Target, the Death-on-curing protein from Pseudomonadota: MSSWRWIRADLVYAVHEIQLARHGGLDGIRDKNAVESALARPEQLDAYGNPKPDTADLAAAYAYGFARNHGFSDGNKRTAWVIARVFLADNGLSLQFSEIDAIHTMESVANGSLEEKQLADWFRQRIV

Starting binder, a nanobody (VHH): QVQLQESGGGLVQPGGSLRLSCAASGFTFSTYLMSWVRQAPGEGREWVSYISPRGSVKYYADSVKGRFTIARDNVKNTLYLLMDSLKSDDTAVYYCARANLERVALDRWRVLDVWGQGTQVTVSS

Predicted complex (target, then binder):
Amino acid sequence: MSSWRWIRADLVYAVHEIQLARHGGLDGIRDKNAVESALARPEQLDAYGNPKPDTADLAAAYAYGFARNHGFSDGNKRTAWVIARVFLADNGLSLQFSEIDAIHTMESVANGSLEEKQLADWFRQRIV
Amino acid sequence: QVQLQESGGGLVQPGGSLRLSCAASGFTFSTYLMSWVRQAPGEGREWVSYISPRGSVKYYADSVKGRFTIARDNVKNTLYLLMDSLKSDDTAVYYCARANLERVALDRWRVLDVWGQGTQVTVSS
Repeated sequence: MSSWRWIRADLVYAVHEIQLARHGGLDGIRDKNAVESALARPEQLDAYGNPKPDTADLAAAYAYGFARNHGFSDGNKRTAWVIARVFLADNGLSLQFSEIDAIHTMESVANGSLEEKQLADWFRQRIV
Repeated sequence: QVQLQESGGGLVQPGGSLRLSCAASGFTFSTYLMSWVRQAPGEGREWVSYISPRGSVKYYADSVKGRFTIARDNVKNTLYLLMDSLKSDDTAVYYCARANLERVALDRWRVLDVWGQGTQVTVSS
């Protein structure tokens, strides 16, 4: 349970580079502390959270943190989404979703209309 | 059509060096994260190294850090693994693999959507 494979910082920067290479956008780190904070939160939830988080809570913490913290100049939503999916895949979990539903959900996270716990429920309903 | 072809494996003594190459064709190599994965007989797969599209981010497993170097040439569409200070524990089939992180990821290994045939590295005294 506390032996999850966590997302590494170098993977985050690599994923962001992929998003820019494929979709364009402004390069650069706007706020390095925001990137580090988004990486740290899921591990803090696992260590100290009450109730204890499940994998949906942890995936949501990654996606919400990266989508909201604006650590990169561009590509935060796409990076957030990919990081959450990689977390689940790296821990042996599968996600079943429609692309349109995922886009709308991540837009709602980015604009503030969907909260982290709601995002966790969204993941929980789609983890198979 | 989409192909990865490894080369450069072989038999080498402990302490020796090898350079693995992976020729890519049929896709836009410069926009993909590329990986080296190895598998010894009877063992699970190990993610040895990966490199971001422009090469600005590189990852190495702890077992190879300081001894192996990943590199890419986006003009020649070629991925490299430079292996130094080889040990018997490095004996494995080494695979070049392309990561596809933008689609559905079913598990960590399925994010690697195109694999080469592998090249054997044998480190034997």

The site spans two helical stretches of the target, D10 to H23 and V82 to D90, and nearby loop residues R5, R8, D27 and G92 to L95. Numbering is sequential along each chain, not by an antibody scheme, and residues belong to the binder unless marked as the target's. All structures here are modeled, so every effect on binding is predicted rather than measured.

## Y59T

What does Y59T do in CDR2?

Prediction: The mutant is about as good a predicted binder as the start, which remains the current lead. Tyrosine rests against target R8 and D10. The smaller threonine gives up the first contact but adds a hydrogen bond to the second, which may be an even trade.

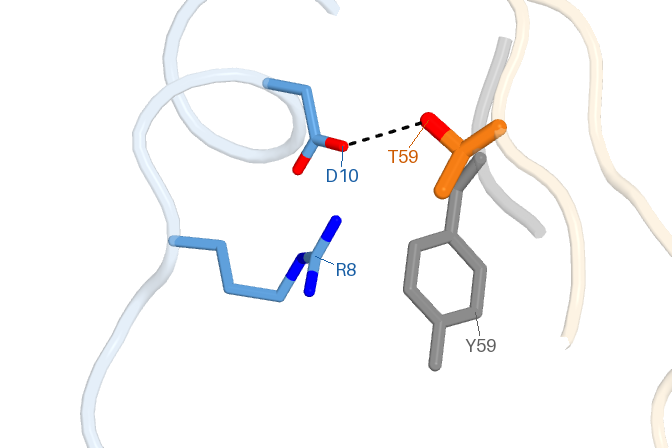
Y59T beside target R8 and D10, with the old side chain gray, the new one orange and target residues blue. The close-ups each come from a single predicted structure, whose polar contacts are dashed; the description keeps to bonds found in a majority of the models.

## S56T

How does S56T, also in CDR2, compare?

Prediction: Modeled binding is essentially unchanged, and S56 stays. Both side chains carry a hydroxyl and both hydrogen-bond to target E17, so the added methyl seems tolerated, although Y59 loses its packing against target D10.

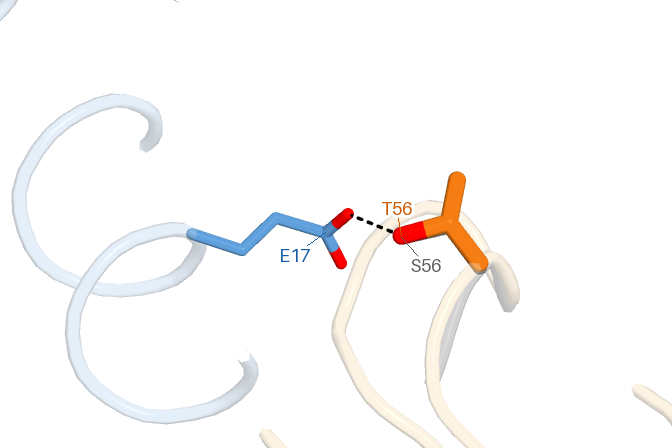
S56T beside target E17.

## S52R

What happens when S52R puts arginine in CDR2?

Prediction: This is a far poorer predicted binder than the current lead. Serine sits against target A14 and E17, hydrogen-bonding to the glutamate. The mutant cannot be placed reliably on the target. Arginine would complement the glutamate's charge, but probably lacks room so near the helix.

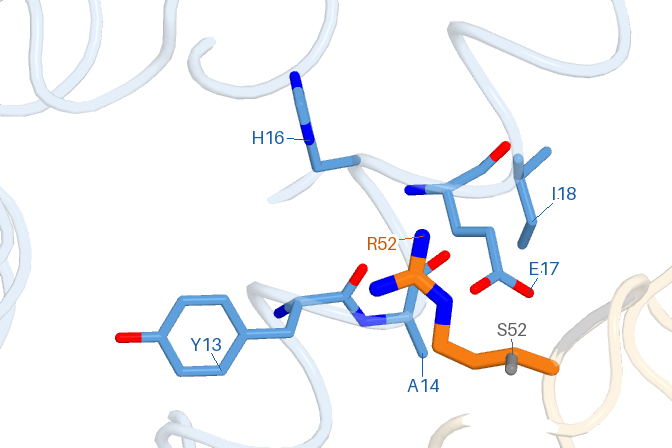
S52R laid onto the earlier design's pose, near target A14, E17 and I18.

## A105F

Does A105F in CDR3 make a difference?

Prediction: The mutant is neither a better nor a poorer predicted binder, and the edit is dropped. Alanine only grazes target R85, A89 and L93, and phenylalanine grazes just target A89, so the ring apparently finds little to bury itself against. Elsewhere, T31 loses its backbone hydrogen bond to target R22.

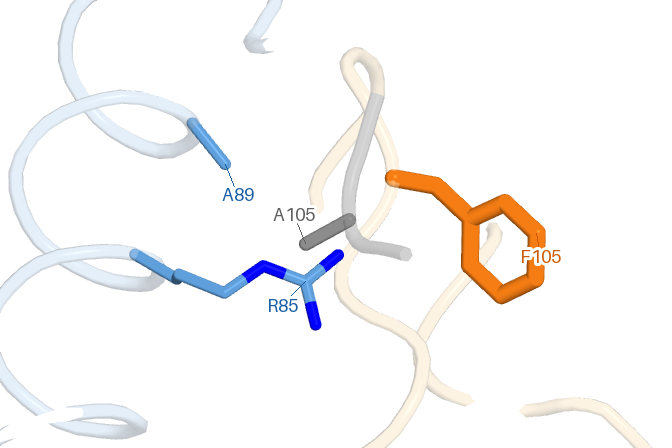
A105F near target R85 and A89.

## L106G

What comes of removing a CDR3 side chain with L106G?

Prediction: A better predicted binder results, and it becomes the current lead. Leucine brushes target L93 and S94, while glycine lies lightly along target A89 and G92 to S94. V104 gains a backbone hydrogen bond to target R85, and E102 loses a hydrogen bond to target H23. Glycine's flexibility may let the loop settle more comfortably.

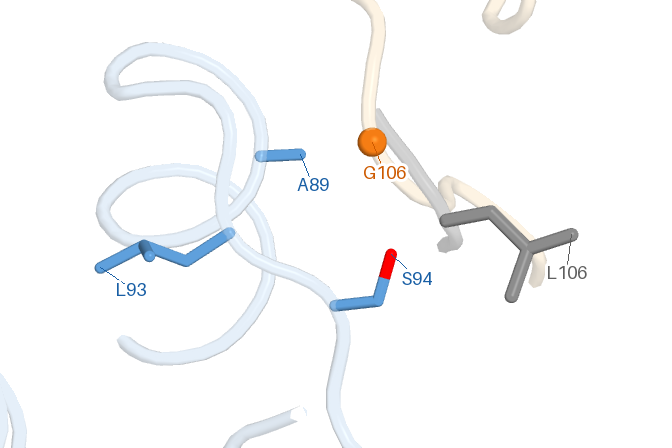
L106G near target A89, L93 and S94.

## S52Y

How does the current lead respond to S52Y?

Prediction: The edit gives a much poorer predicted binder. Serine packs against target A14 and hydrogen-bonds to target E17, whereas tyrosine yields no dependable bound arrangement. As with arginine, bulk is the likely problem.

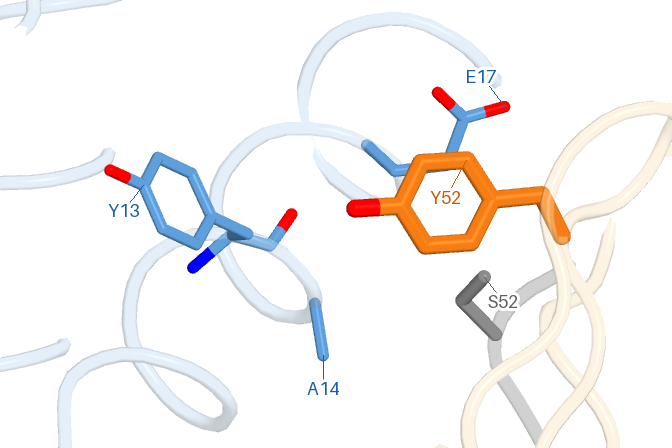
S52Y near target Y13, A14 and E17.

## A105D

What does A105D bring to CDR3?

Prediction: The mutant is a better predicted binder, so the current lead becomes A105D+L106G. Alanine hardly reaches target A89 and S94. Aspartate packs against target S94 and hydrogen-bonds to the backbone of target L95. G106 also gains a main-chain hydrogen bond with target L93, though V104 loses its packing against target A89. A carboxylate can accept a bond from an exposed backbone NH, which plausibly ties the two loops together.

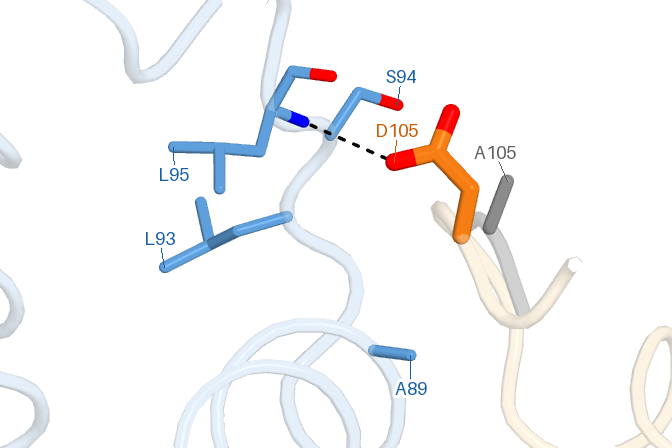
A105D near target A89, L93, S94 and L95.

## Y59E

How does glutamate fare in Y59E?

Prediction: It makes a far poorer predicted binder. Tyrosine's packing against target R8 and D10 gives way to a negative charge beside that aspartate. Since neutral threonine is tolerated, repulsion is a likelier cause than loss of the ring. At target A89, V104 regains packing and R108 loses a main-chain hydrogen bond.

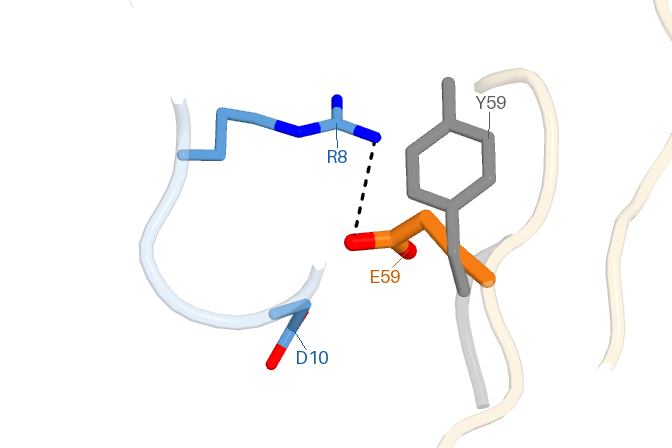
Y59E beside target R8 and D10.

## R54H

What is the effect of R54H in CDR2?

Prediction: The mutant is a much poorer predicted binder, with no trustworthy placement on the target. R54 forms salt bridges with target E17 and D27, and also holds the glutamate through packing and a backbone hydrogen bond. Histidine, shorter and mostly uncharged, probably cannot bridge the two acids.

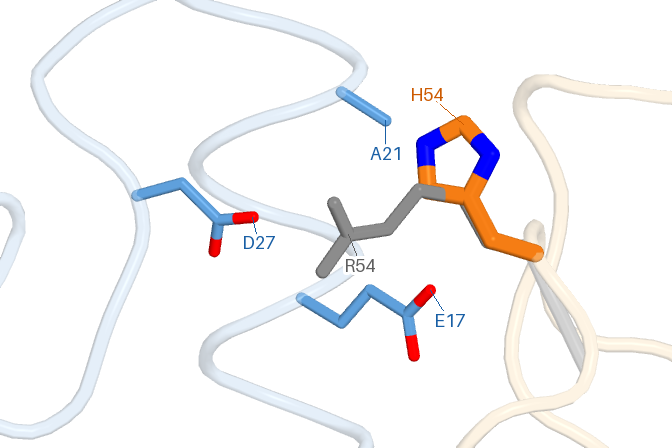
R54H near target E17, A21 and D27.

## D107Y

Where does the CDR3 edit D107Y rank?

Prediction: It is a far poorer predicted binder than the current lead. Either residue only skims target A89, but the neighbors change. D105 lets go of target S94 and L95, and G106 loses its bond with target L93. The ring may shift the loop, at a cost that an added salt bridge from R108 to target D90 does not appear to repay.

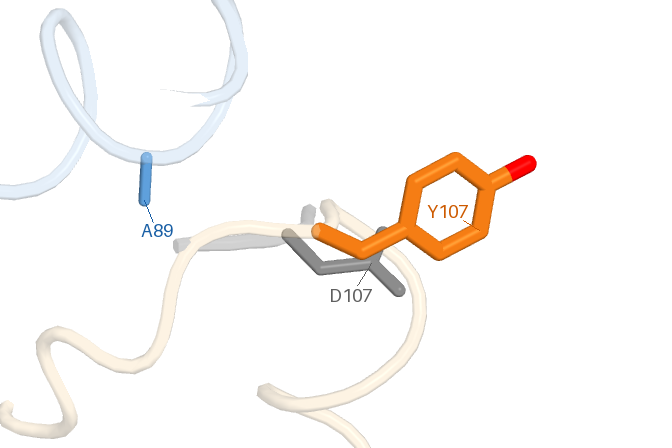
D107Y beside target A89.

## D105V

What if D105V replaces the acid with a branched hydrophobic group?

Prediction: The result is a poorer predicted binder. Valine cannot make aspartate's hydrogen bond to target L95 and keeps only faint contact with target S94. G106 also loses its bond with target L93, while V104 picks up packing against target A89.

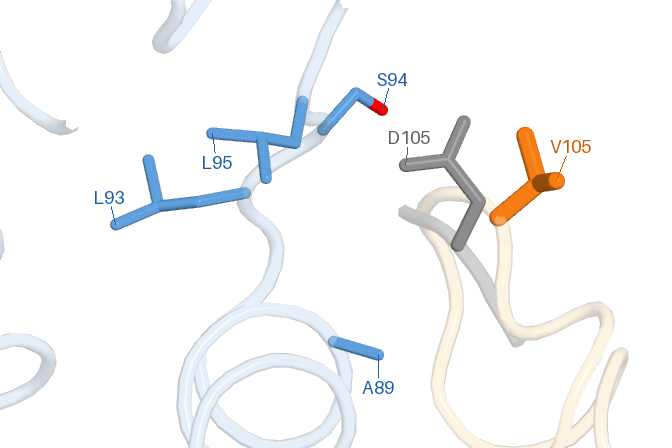
D105V near target A89, L93, S94 and L95.

## D105Y

And how does D105Y do?

Prediction: This too is a poorer predicted binder, so D105 stays. Tyrosine just brushes target S94, and the hydrogen bonds to target L95 and, from G106, to target L93 disappear. Alanine, phenylalanine, valine and tyrosine all make only glancing contact here, suggesting that the position suits a compact hydrogen-bond acceptor.

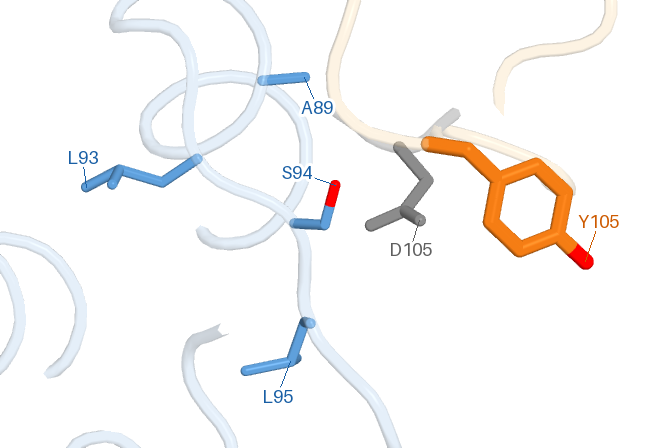
D105Y near target A89, L93, S94 and L95.

## D107N

What follows when D107N turns an acid into an amide?

Prediction: The mutant is a comparable predicted binder, and the current lead stands. Both residues lightly touch target A89. Backbone hydrogen bonds from E102 to target R85 and from R108 to target A89 are lost without evident cost. The charge at position 107 seems dispensable.

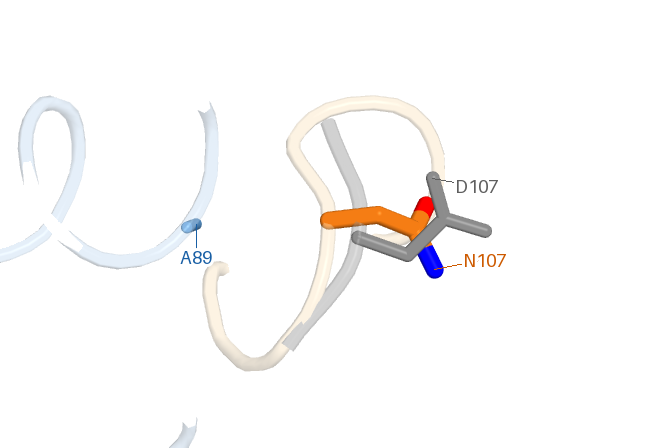
D107N beside target A89.

## V57I

Does the extra carbon of V57I matter in CDR2?

Prediction: Expected binding is about level, and V57 is kept. Both hydrophobic side chains lie against target D10, Y13 and A14, so isoleucine reaches no new partner. E102 loses its salt bridge to target R22.

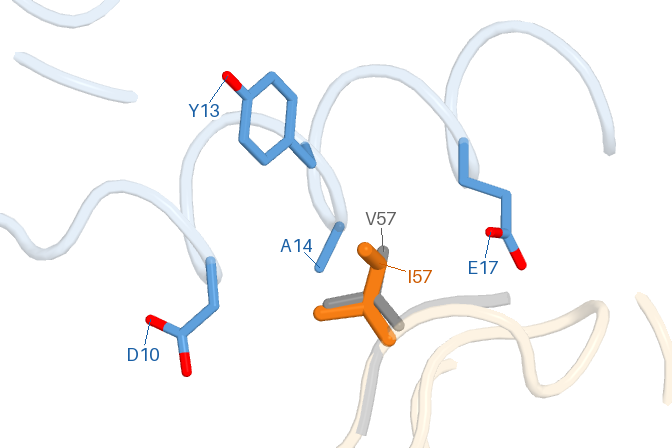
V57I near target D10, Y13, A14 and E17.

## R110S

What does R110S change, further along CDR3?

Prediction: It gives a better predicted binder and joins the current lead. Neither arginine nor serine touches the target consistently. D105 gains a hydrogen bond to target S94, while E102 loses its salt bridge to target R22 and backbone bond to target R85. These contacts do not clearly explain the gain, though an effect on loop shape is possible.

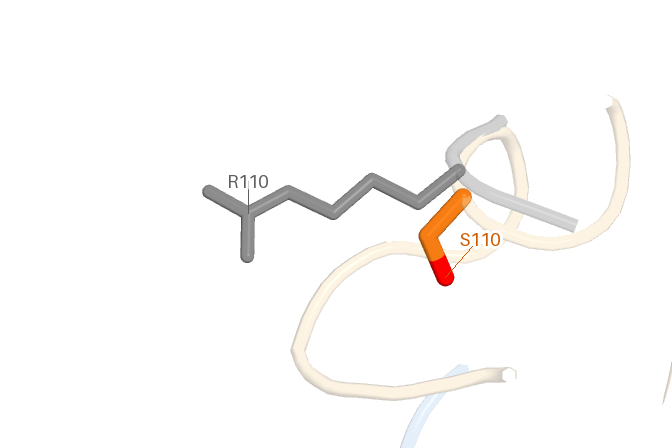
R110S, with no target residue close enough to draw.

## D107F

How does D107F compare with the current lead?

Prediction: It is a much poorer predicted binder. D107 now shares a main-chain hydrogen bond with target A89, whereas phenylalanine merely grazes target A89 and D90. V104 loses packing against target V86, and D105 loses its packing and hydrogen bond with target S94. With tyrosine also costly and asparagine tolerated, a large ring here probably distorts the loop.

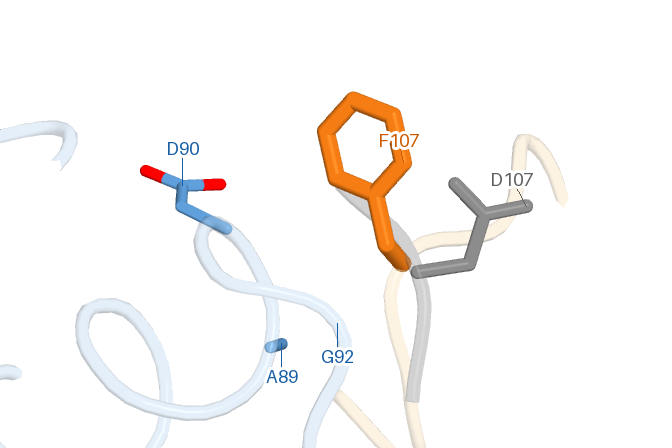
D107F near target A89, D90 and G92.

## P53R

What happens in CDR2 with P53R?

Prediction: A far poorer predicted binder emerges. Proline nestles against target E17 and I18, while the mutant has no convincing bound position. Arginine may crowd the helix, or the turn may need proline's rigidity.

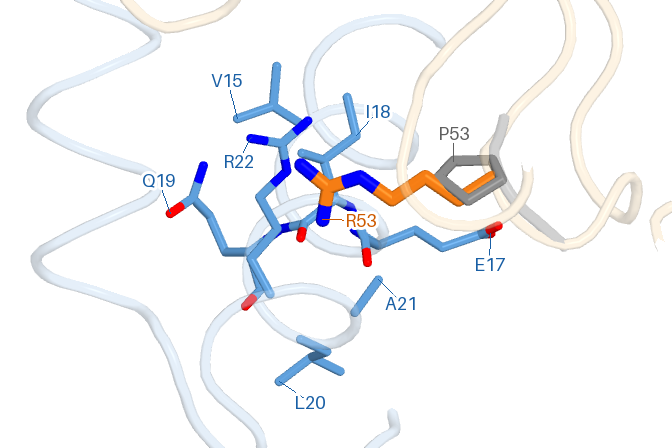
P53R laid onto the earlier design's pose, near target E17, I18, A21 and R22.

## What does this target want from a binder?

The best of the series is A105D+L106G+R110S, a far better predicted binder than the start, with an interface modeled at moderate confidence.

Its sequence: QVQLQESGGGLVQPGGSLRLSCAASGFTFSTYLMSWVRQAPGEGREWVSYISPRGSVKYYADSVKGRFTIARDNVKNTLYLLMDSLKSDDTAVYYCARANLERVDGDRWSVLDVWGQGTQVTVSS

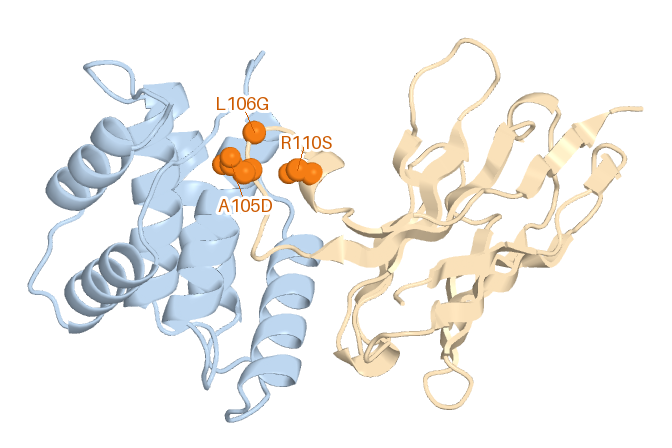
The whole final complex, with the target pale blue, the binder pale orange and side chains that differ from the start as orange spheres.

Along the helix bearing target E17, the predictions favor a small hydrogen-bonding S52, a compact P53 and a long, positive R54 that reaches target E17 and D27. Position 56 accepts serine or threonine, position 57 valine or isoleucine, and position 59 tyrosine or threonine. Y32 lies against target R22, and L33 and L101 against target I18, although no mutant tests these three.

Around target R85 to L95, the predictions favor a CDR3 that relies heavily on backbone hydrogen bonds. V104 packs against the helix, aspartate at 105 engages target S94 and L95, and glycine at 106 pairs with target L93. The backbones of D107 and R108 bond to target A89, and R108 forms a salt bridge with target D90. Aspartate or asparagine suits position 107, and serine is preferred to arginine at 110.

The models argue against bulky residues at 52, arginine at 53, histidine at 54, a negative charge at 59, hydrophobic or aromatic replacements for D105, and aromatic rings at 107.